A binder for this site on a STAS/SEC14 domain-containing protein from Hymenobacter must cover a largely helical surface of aliphatic and aromatic side chains while accommodating the polar groups scattered among them. The binding predictions here come from computation, and no structure or outcome has been measured.

Target sequence: MILAQIDCLRVQYDESLGLLRYQWCGGNQLHSFTQAMTYLADLVENHQIERVLVDMNGLPNLNIKEQIWVGVHWFPRVTSQVVRQVAVVVPSVATYNLMVVESILGLGSHLTRFEVQFFADPATALDWLTASPIHMLALTAEWQSAS

Starting binder, a 63-residue minibinder: MEVVNLTLSELVELIKAYKRAEASGEEDPELEELLDTKPFRLIPGDNSPAVMAELERLVFSPN

Structure prediction before any mutation:
Amino acid sequence: MILAQIDCLRVQYDESLGLLRYQWCGGNQLHSFTQAMTYLADLVENHQIERVLVDMNGLPNLNIKEQIWVGVHWFPRVTSQVVRQVAVVVPSVATYNLMVVESILGLGSHLTRFEVQFFADPATALDWLTASPIHMLALTAEWQSAS
Amino acid sequence: MEVVNLTLSELVELIKAYKRAEASGEEDPELEELLDTKPFRLIPGDNSPAVMAELERLVFSPN
């Protein structure tokens, strides 16, 4: 299902797969970066999320404070025992968002036990997360119908 | 595009400073200026088991 509680995020949740997909979809008009990330952490903790797709396209420009906040306040919440796979869609534009992804990977590889893989696009990421062309196509169609 | 280059040891010290400032509520203008700059990236440096253990403690500490 597509969730619309945070105006700067597009969020897809699938209960049967324990799957969460999110992408930043604009400027932070009503909600701060930390409010949006807190909402994502609440979803992970409350909904038995096993599979996460993080689309780094549209990620806002972060400063060091926001990167440290993610590492210290957000990351401990989402490293629950039930998260098993994190697929990261690399930003299509070479920006400092790529450097943020590299920093997250450096920290994540040392701090967590879930598997992280990188993808050029959401379709290949979903294929890896679901191991099912039927689920991948259904999730893609649902995501596209809400845009 | 500007990024701050940090070794893992430098990041650990920065997280310590961040956590102290957060807990005390005291102003530290130099820290605040640094924190409001461009993002950081990790560069090669001291990646010893001791530094990694301290990072893990700081991230997962209830403080």

The binder's first helix lies against target Ile68, Val72 and His73, and its second meets Ile64 and Lys65. Its two strands reach Gln67, Tyr96, Met99, Val100 and Ser103, while its third helix covers Phe75, Pro76, Leu107 and Leu111. Throughout, residues numbered up to 60 are the binder's, and higher numbers are the target's. Each variant is built on, and compared with, the best design so far.

Met1Trp + Val3Phe is predicted to destabilize the complex. Trp1 keeps methionine's packing on target Tyr96 and Met99 but loses Thr95, while Phe3 extends from Met99 to Tyr96 and Val100. Binder Leu35 also loses its backbone hydrogen bond to Ile64, so the bulky rings may disturb the fit elsewhere.

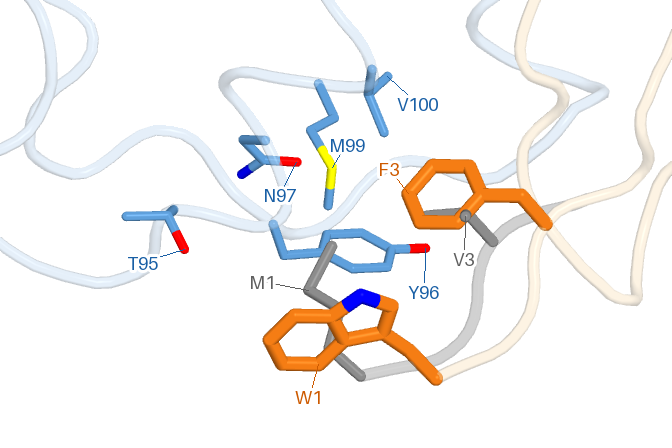
Met1Trp + Val3Phe near target Tyr96, Met99 and Val100, with old side chains gray, new ones orange and target residues blue. The close-ups each come from a single predicted structure, whose polar contacts are dashed; only those that persist from model to model count as bonds in the text.

With Met1Trp + Asp36Gln, the prediction is a less stable complex. The N-terminal tryptophan finds no lasting contact to replace methionine's packing. At the end of the second helix, Gln36 only grazes target Asn63 and Lys65, as aspartate does. Either the lost packing or the lost charge could matter.

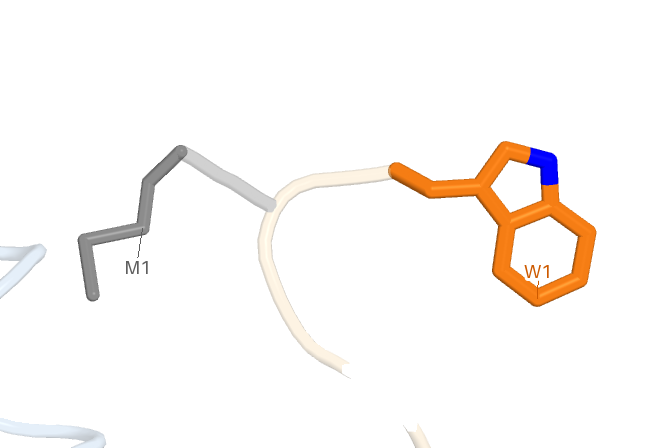
Met1Trp, with the old binder overlaid on the new pose and no target residue near enough to draw.

Phe40Met + Glu56Ala is expected to destabilize the complex. In the second strand, Met40 still packs on target Ile64 and Gln67 and trades Ser103 for Val100, but the backbone hydrogen bonds to Gln67 and Ser103 disappear. Ala56 retains Leu111. A flexible chain may seat the strand less well than a ring, though neither substitution is isolated.

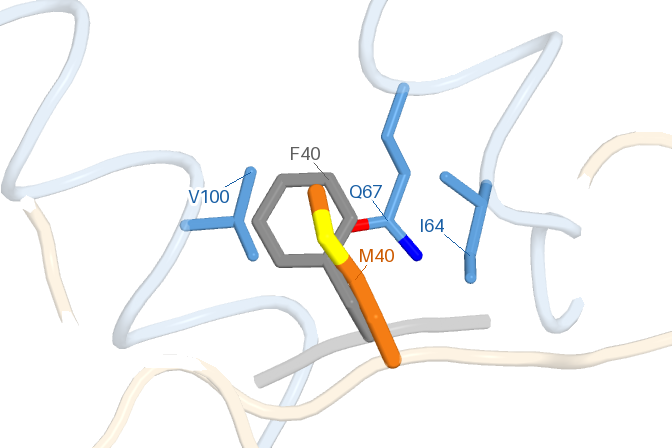
Phe40Met beside target Ile64, Gln67 and Val100, with the old binder overlaid on the new pose.

Predicted stability falls with Val3Met + Lys19Val. Met3 adds target Val100 to its Met99 contact, but in the first helix Val19 hardly reaches Val72, on which lysine packs. Lysine's long hydrocarbon stem may span a gap that valine cannot.

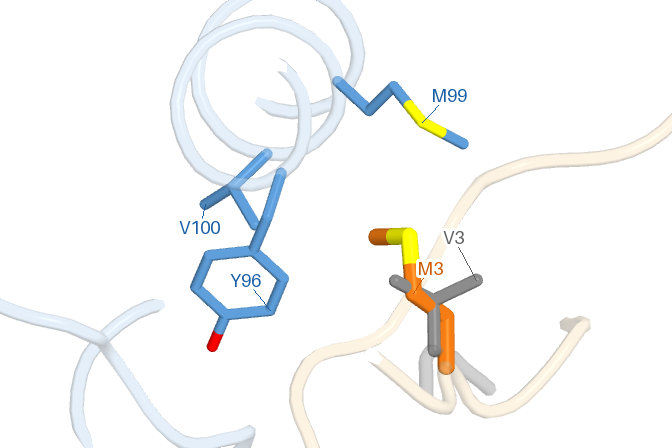
Val3Met next to target Tyr96, Met99 and Val100.

On its own, Lys19Ser is predicted to destabilize the complex. Serine makes no steady contact with target Val72, and a new salt bridge from binder Glu32 to target Lys65 does not compensate. Like the valine variant, this suggests that position 19 needs reach.

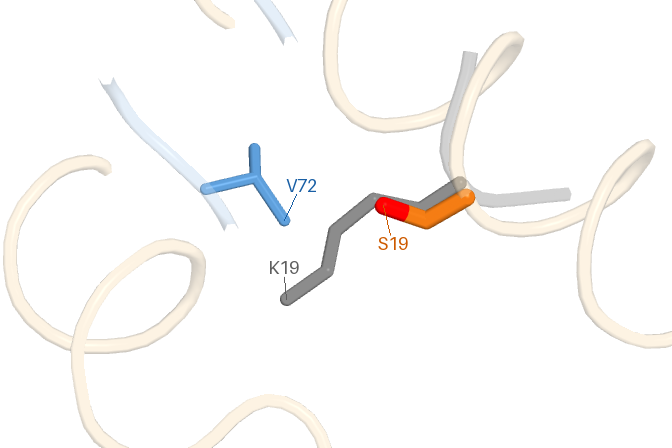
Lys19Ser and target Val72.

Val3Met + Leu14Ala gives a predicted destabilization. Met3 adds packing on target Tyr96, whereas Ala14 nearly lets go of Ile68, and Phe40 loses its backbone hydrogen bond to Gln67. Shortening leucine plausibly leaves Ile68 less buried, but methionine may share the cost.

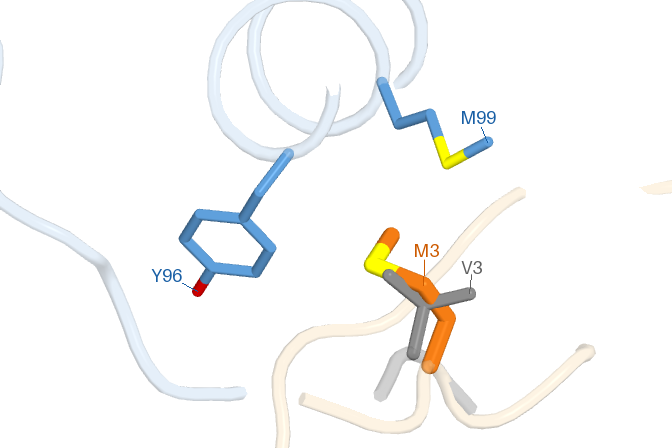
Val3Met against target Tyr96 and Met99.

Pro39Asn is predicted to stabilize the complex and becomes the best design so far. Proline in the second strand packs on target Tyr96 and Val100; asparagine keeps Tyr96 and hydrogen-bonds to both it and Gln67. Binder Met1 gains Asn63 and Asp36 forms a salt bridge with Lys65, while Val3 leaves Met99, Val4 leaves Ile64 and Phe40 loses its hydrogen bond to Gln67. The benefit could come from the new polar contacts or from releasing proline's constraint on the backbone.

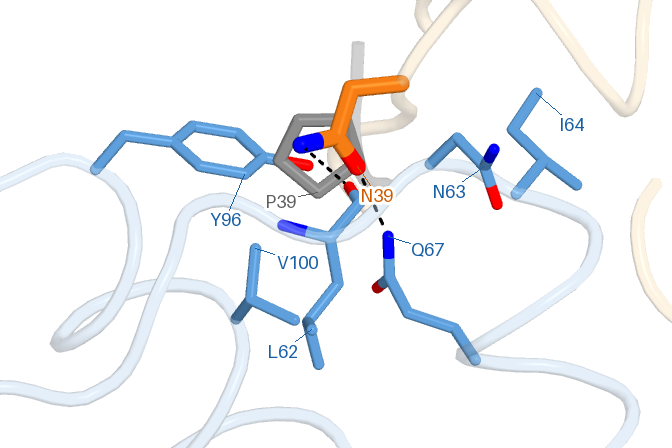
Pro39Asn among target Asn63, Ile64, Gln67, Tyr96 and Val100.

For Tyr18Asn + Leu35Val, a large destabilization is predicted, and the binder can no longer be placed reliably. Before substitution, Tyr18 packs on target Ile68 and His73, while Leu35 both packs on and makes backbone hydrogen bonds with Ile64 and Lys65. Shrinking both probably removes central packing, although their shares cannot be separated.

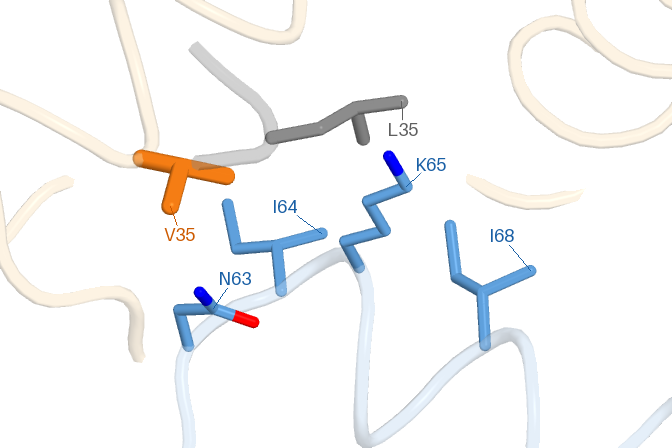
Leu35Val near target Asn63, Ile64, Lys65 and Ile68, with the variant overlaid on the earlier design's pose.

Phe40Asp + Val59Ile is computed to destabilize the complex. Asp40 gives up the ring's packing on target Ile64 and Gln67 and only brushes Tyr96, Met99 and Val100, a poor environment for a carboxylate. Binder Leu14 loses Ile68, and Leu34 and Leu35 stop packing on Ile64. In the third helix, Ile59 keeps valine's contact with Pro76.

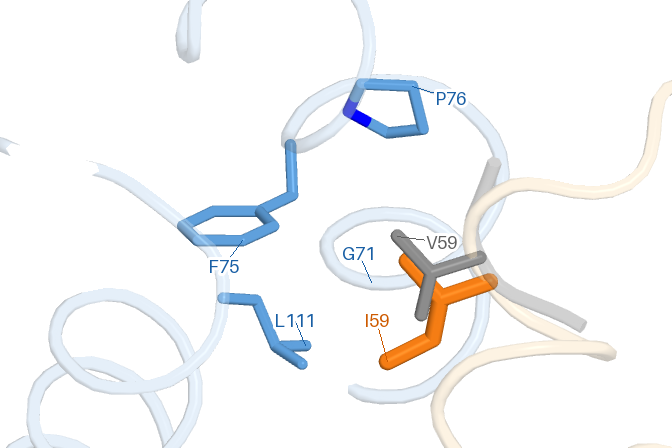
Val59Ile near target Gly71, Phe75, Pro76 and Leu111.

Val3Ile leaves predicted stability essentially unchanged and is not kept. Both β-branched residues suit a strand and pack on target Tyr96, so the extra carbon seems to add little.

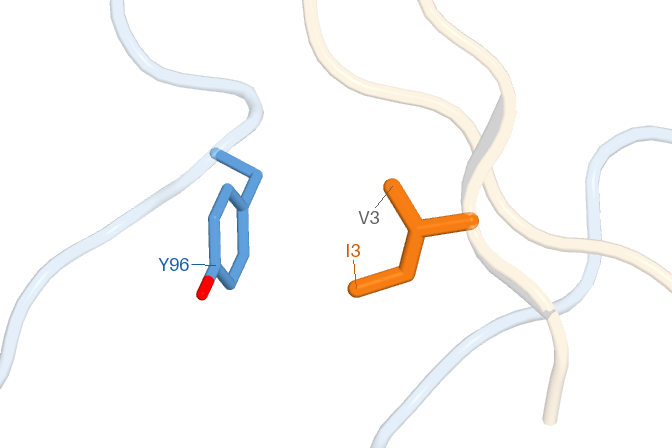
Val3Ile beside target Tyr96, with the old binder overlaid on the new pose.

Glu56Leu is predicted to destabilize the complex. Leucine keeps glutamate's contact with target Leu111 and adds Leu107, but binder Met1 loses Asn63 and Leu34 loses Ile64. The local contacts do not explain the outcome, and a more hydrophobic side chain is no guarantee of a gain.

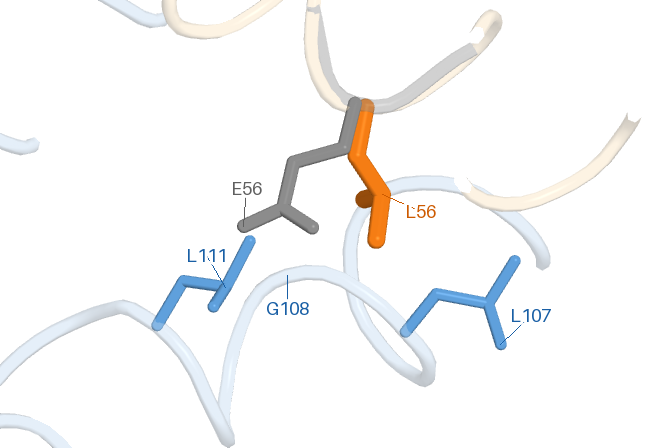
Glu56Leu near target Leu107, Gly108 and Leu111, with the old binder overlaid on the new pose.

Val4Leu + Leu8Asn has little predicted effect on stability and is set aside. Position 4 only skims target Ile64 with either residue, and position 8 swaps a marginal contact with Leu107 for one with Ser103. Both appear peripheral, and the gains and losses elsewhere may cancel.

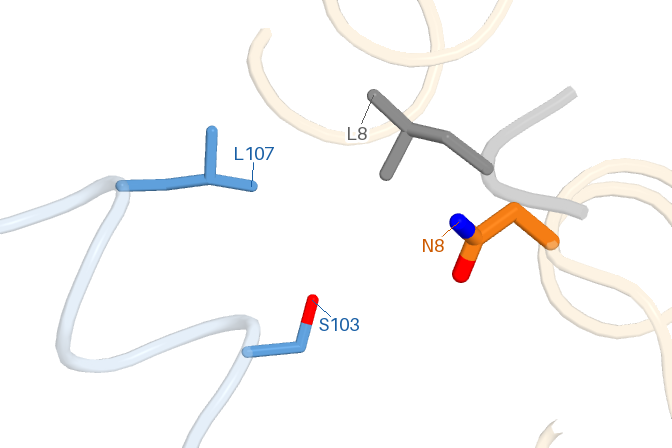
Leu8Asn near target Ser103 and Leu107.

The complex is predicted to be destabilized by Met1Pro + Val59Leu. Pro1 loses methionine's contact with target Asn63, and Leu59 packs on Gly71 instead of Pro76. Either loss could be responsible.

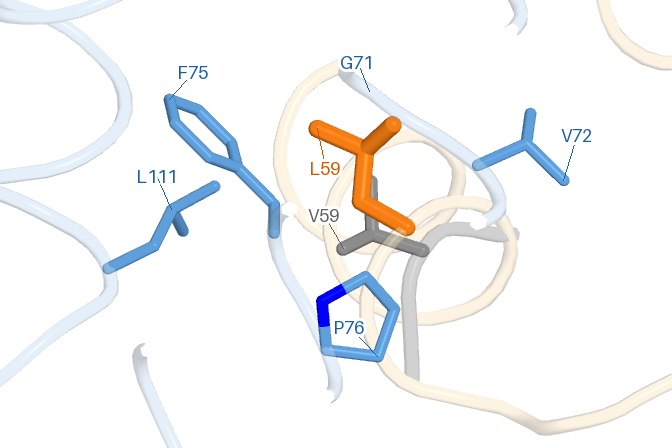
Val59Leu among target Gly71, Val72, Phe75, Pro76 and Leu111.

Lys38Leu is predicted to destabilize the complex greatly. This loop residue keeps its backbone hydrogen bond to target Ile64 and now packs on it as well, while binder Leu34 loses that contact. The exchange hardly accounts for so large an effect; lysine's charge or its influence on loop shape may matter.

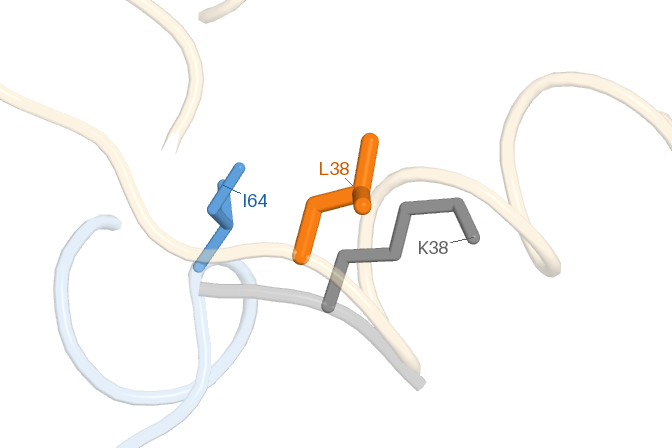
Lys38Leu beside target Ile64.

Val59Ile alone makes no appreciable difference to predicted stability and is not carried forward. Isoleucine retains target Pro76 and adds Gly71. This tolerance points to Phe40Asp as the damaging substitution in their earlier pairing.

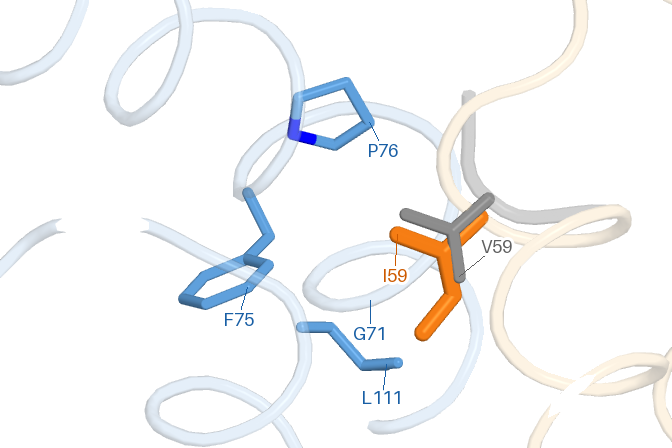
Val59Ile facing target Gly71, Phe75, Pro76 and Leu111.

Val3Ile + Asn39Ala is predicted to stabilize the complex, and both substitutions are kept. Ile3 still packs on target Tyr96. Ala39 gives up asparagine's hydrogen bonds and touches its surroundings only lightly, but binder Phe40 regains its backbone hydrogen bond to Gln67 and Leu42 gains one to Ser103. Because Val3Ile alone is neutral, alanine is the likelier cause. A small residue without proline's constraint may let the strand settle against the target, and asparagine's hydrogen bonds appear dispensable.

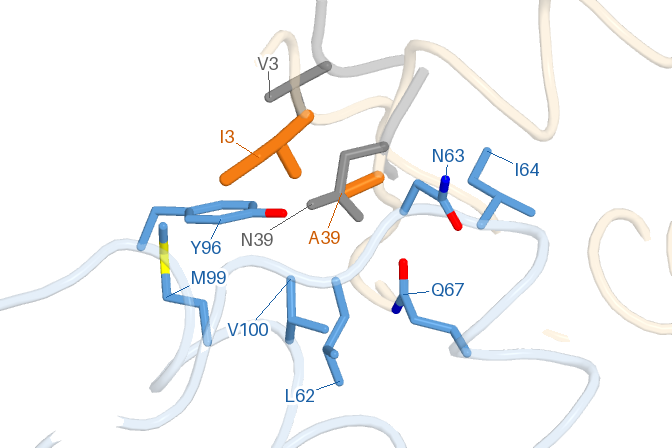
Val3Ile + Asn39Ala near target Ile64, Gln67, Tyr96, Met99 and Val100.

This variant is the best overall. It differs from the start by Val3Ile + Pro39Ala, is predicted to form a far more stable complex, and has a confidently modelled interface.

Final sequence: MEIVNLTLSELVELIKAYKRAEASGEEDPELEELLDTKAFRLIPGDNSPAVMAELERLVFSPN

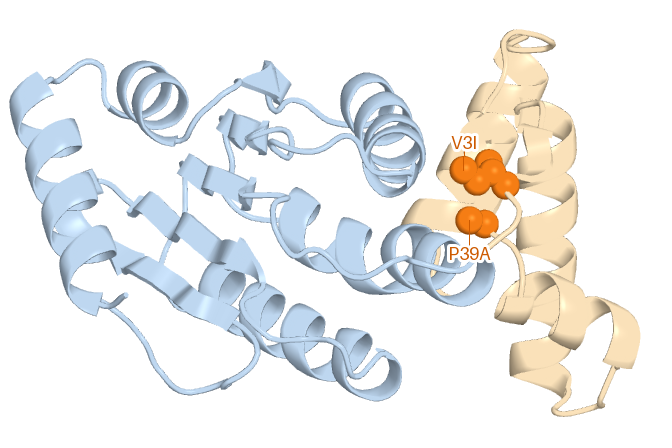
The final complex, with the target pale blue, the binder pale orange and side chains that differ from the start as orange spheres.

The predictions favor a binder that surrounds target Ile64 and Ile68 with substantial nonpolar side chains, here Leu14, Ile15, Tyr18, Leu34, Leu35 and Phe40. Backbone hydrogen bonds complete this core, running from binder positions 35, 36, 38, 40 and 42 to target Asn63, Ile64, Lys65, Gln67 and Ser103. Position 39 does best with a small alanine, position 19 with a long lysine that reaches Val72, and position 38 with lysine rather than leucine. Valine or isoleucine suits both position 3, against Tyr96, and position 59, against Pro76. Leu55, Glu56 and Phe60 cover the patch around Leu111, although only position 56 among them is varied.

The predictions argue against proline at 39, aspartate at 40, a short side chain at 19, leucine at 38 or 56, and shrinking 18 and 35 together. Variants that replace Met1 or put phenylalanine or methionine at 3 also fare worse, though always alongside another substitution. At this site, the predictions reward a well-seated backbone more than added hydrophobic bulk.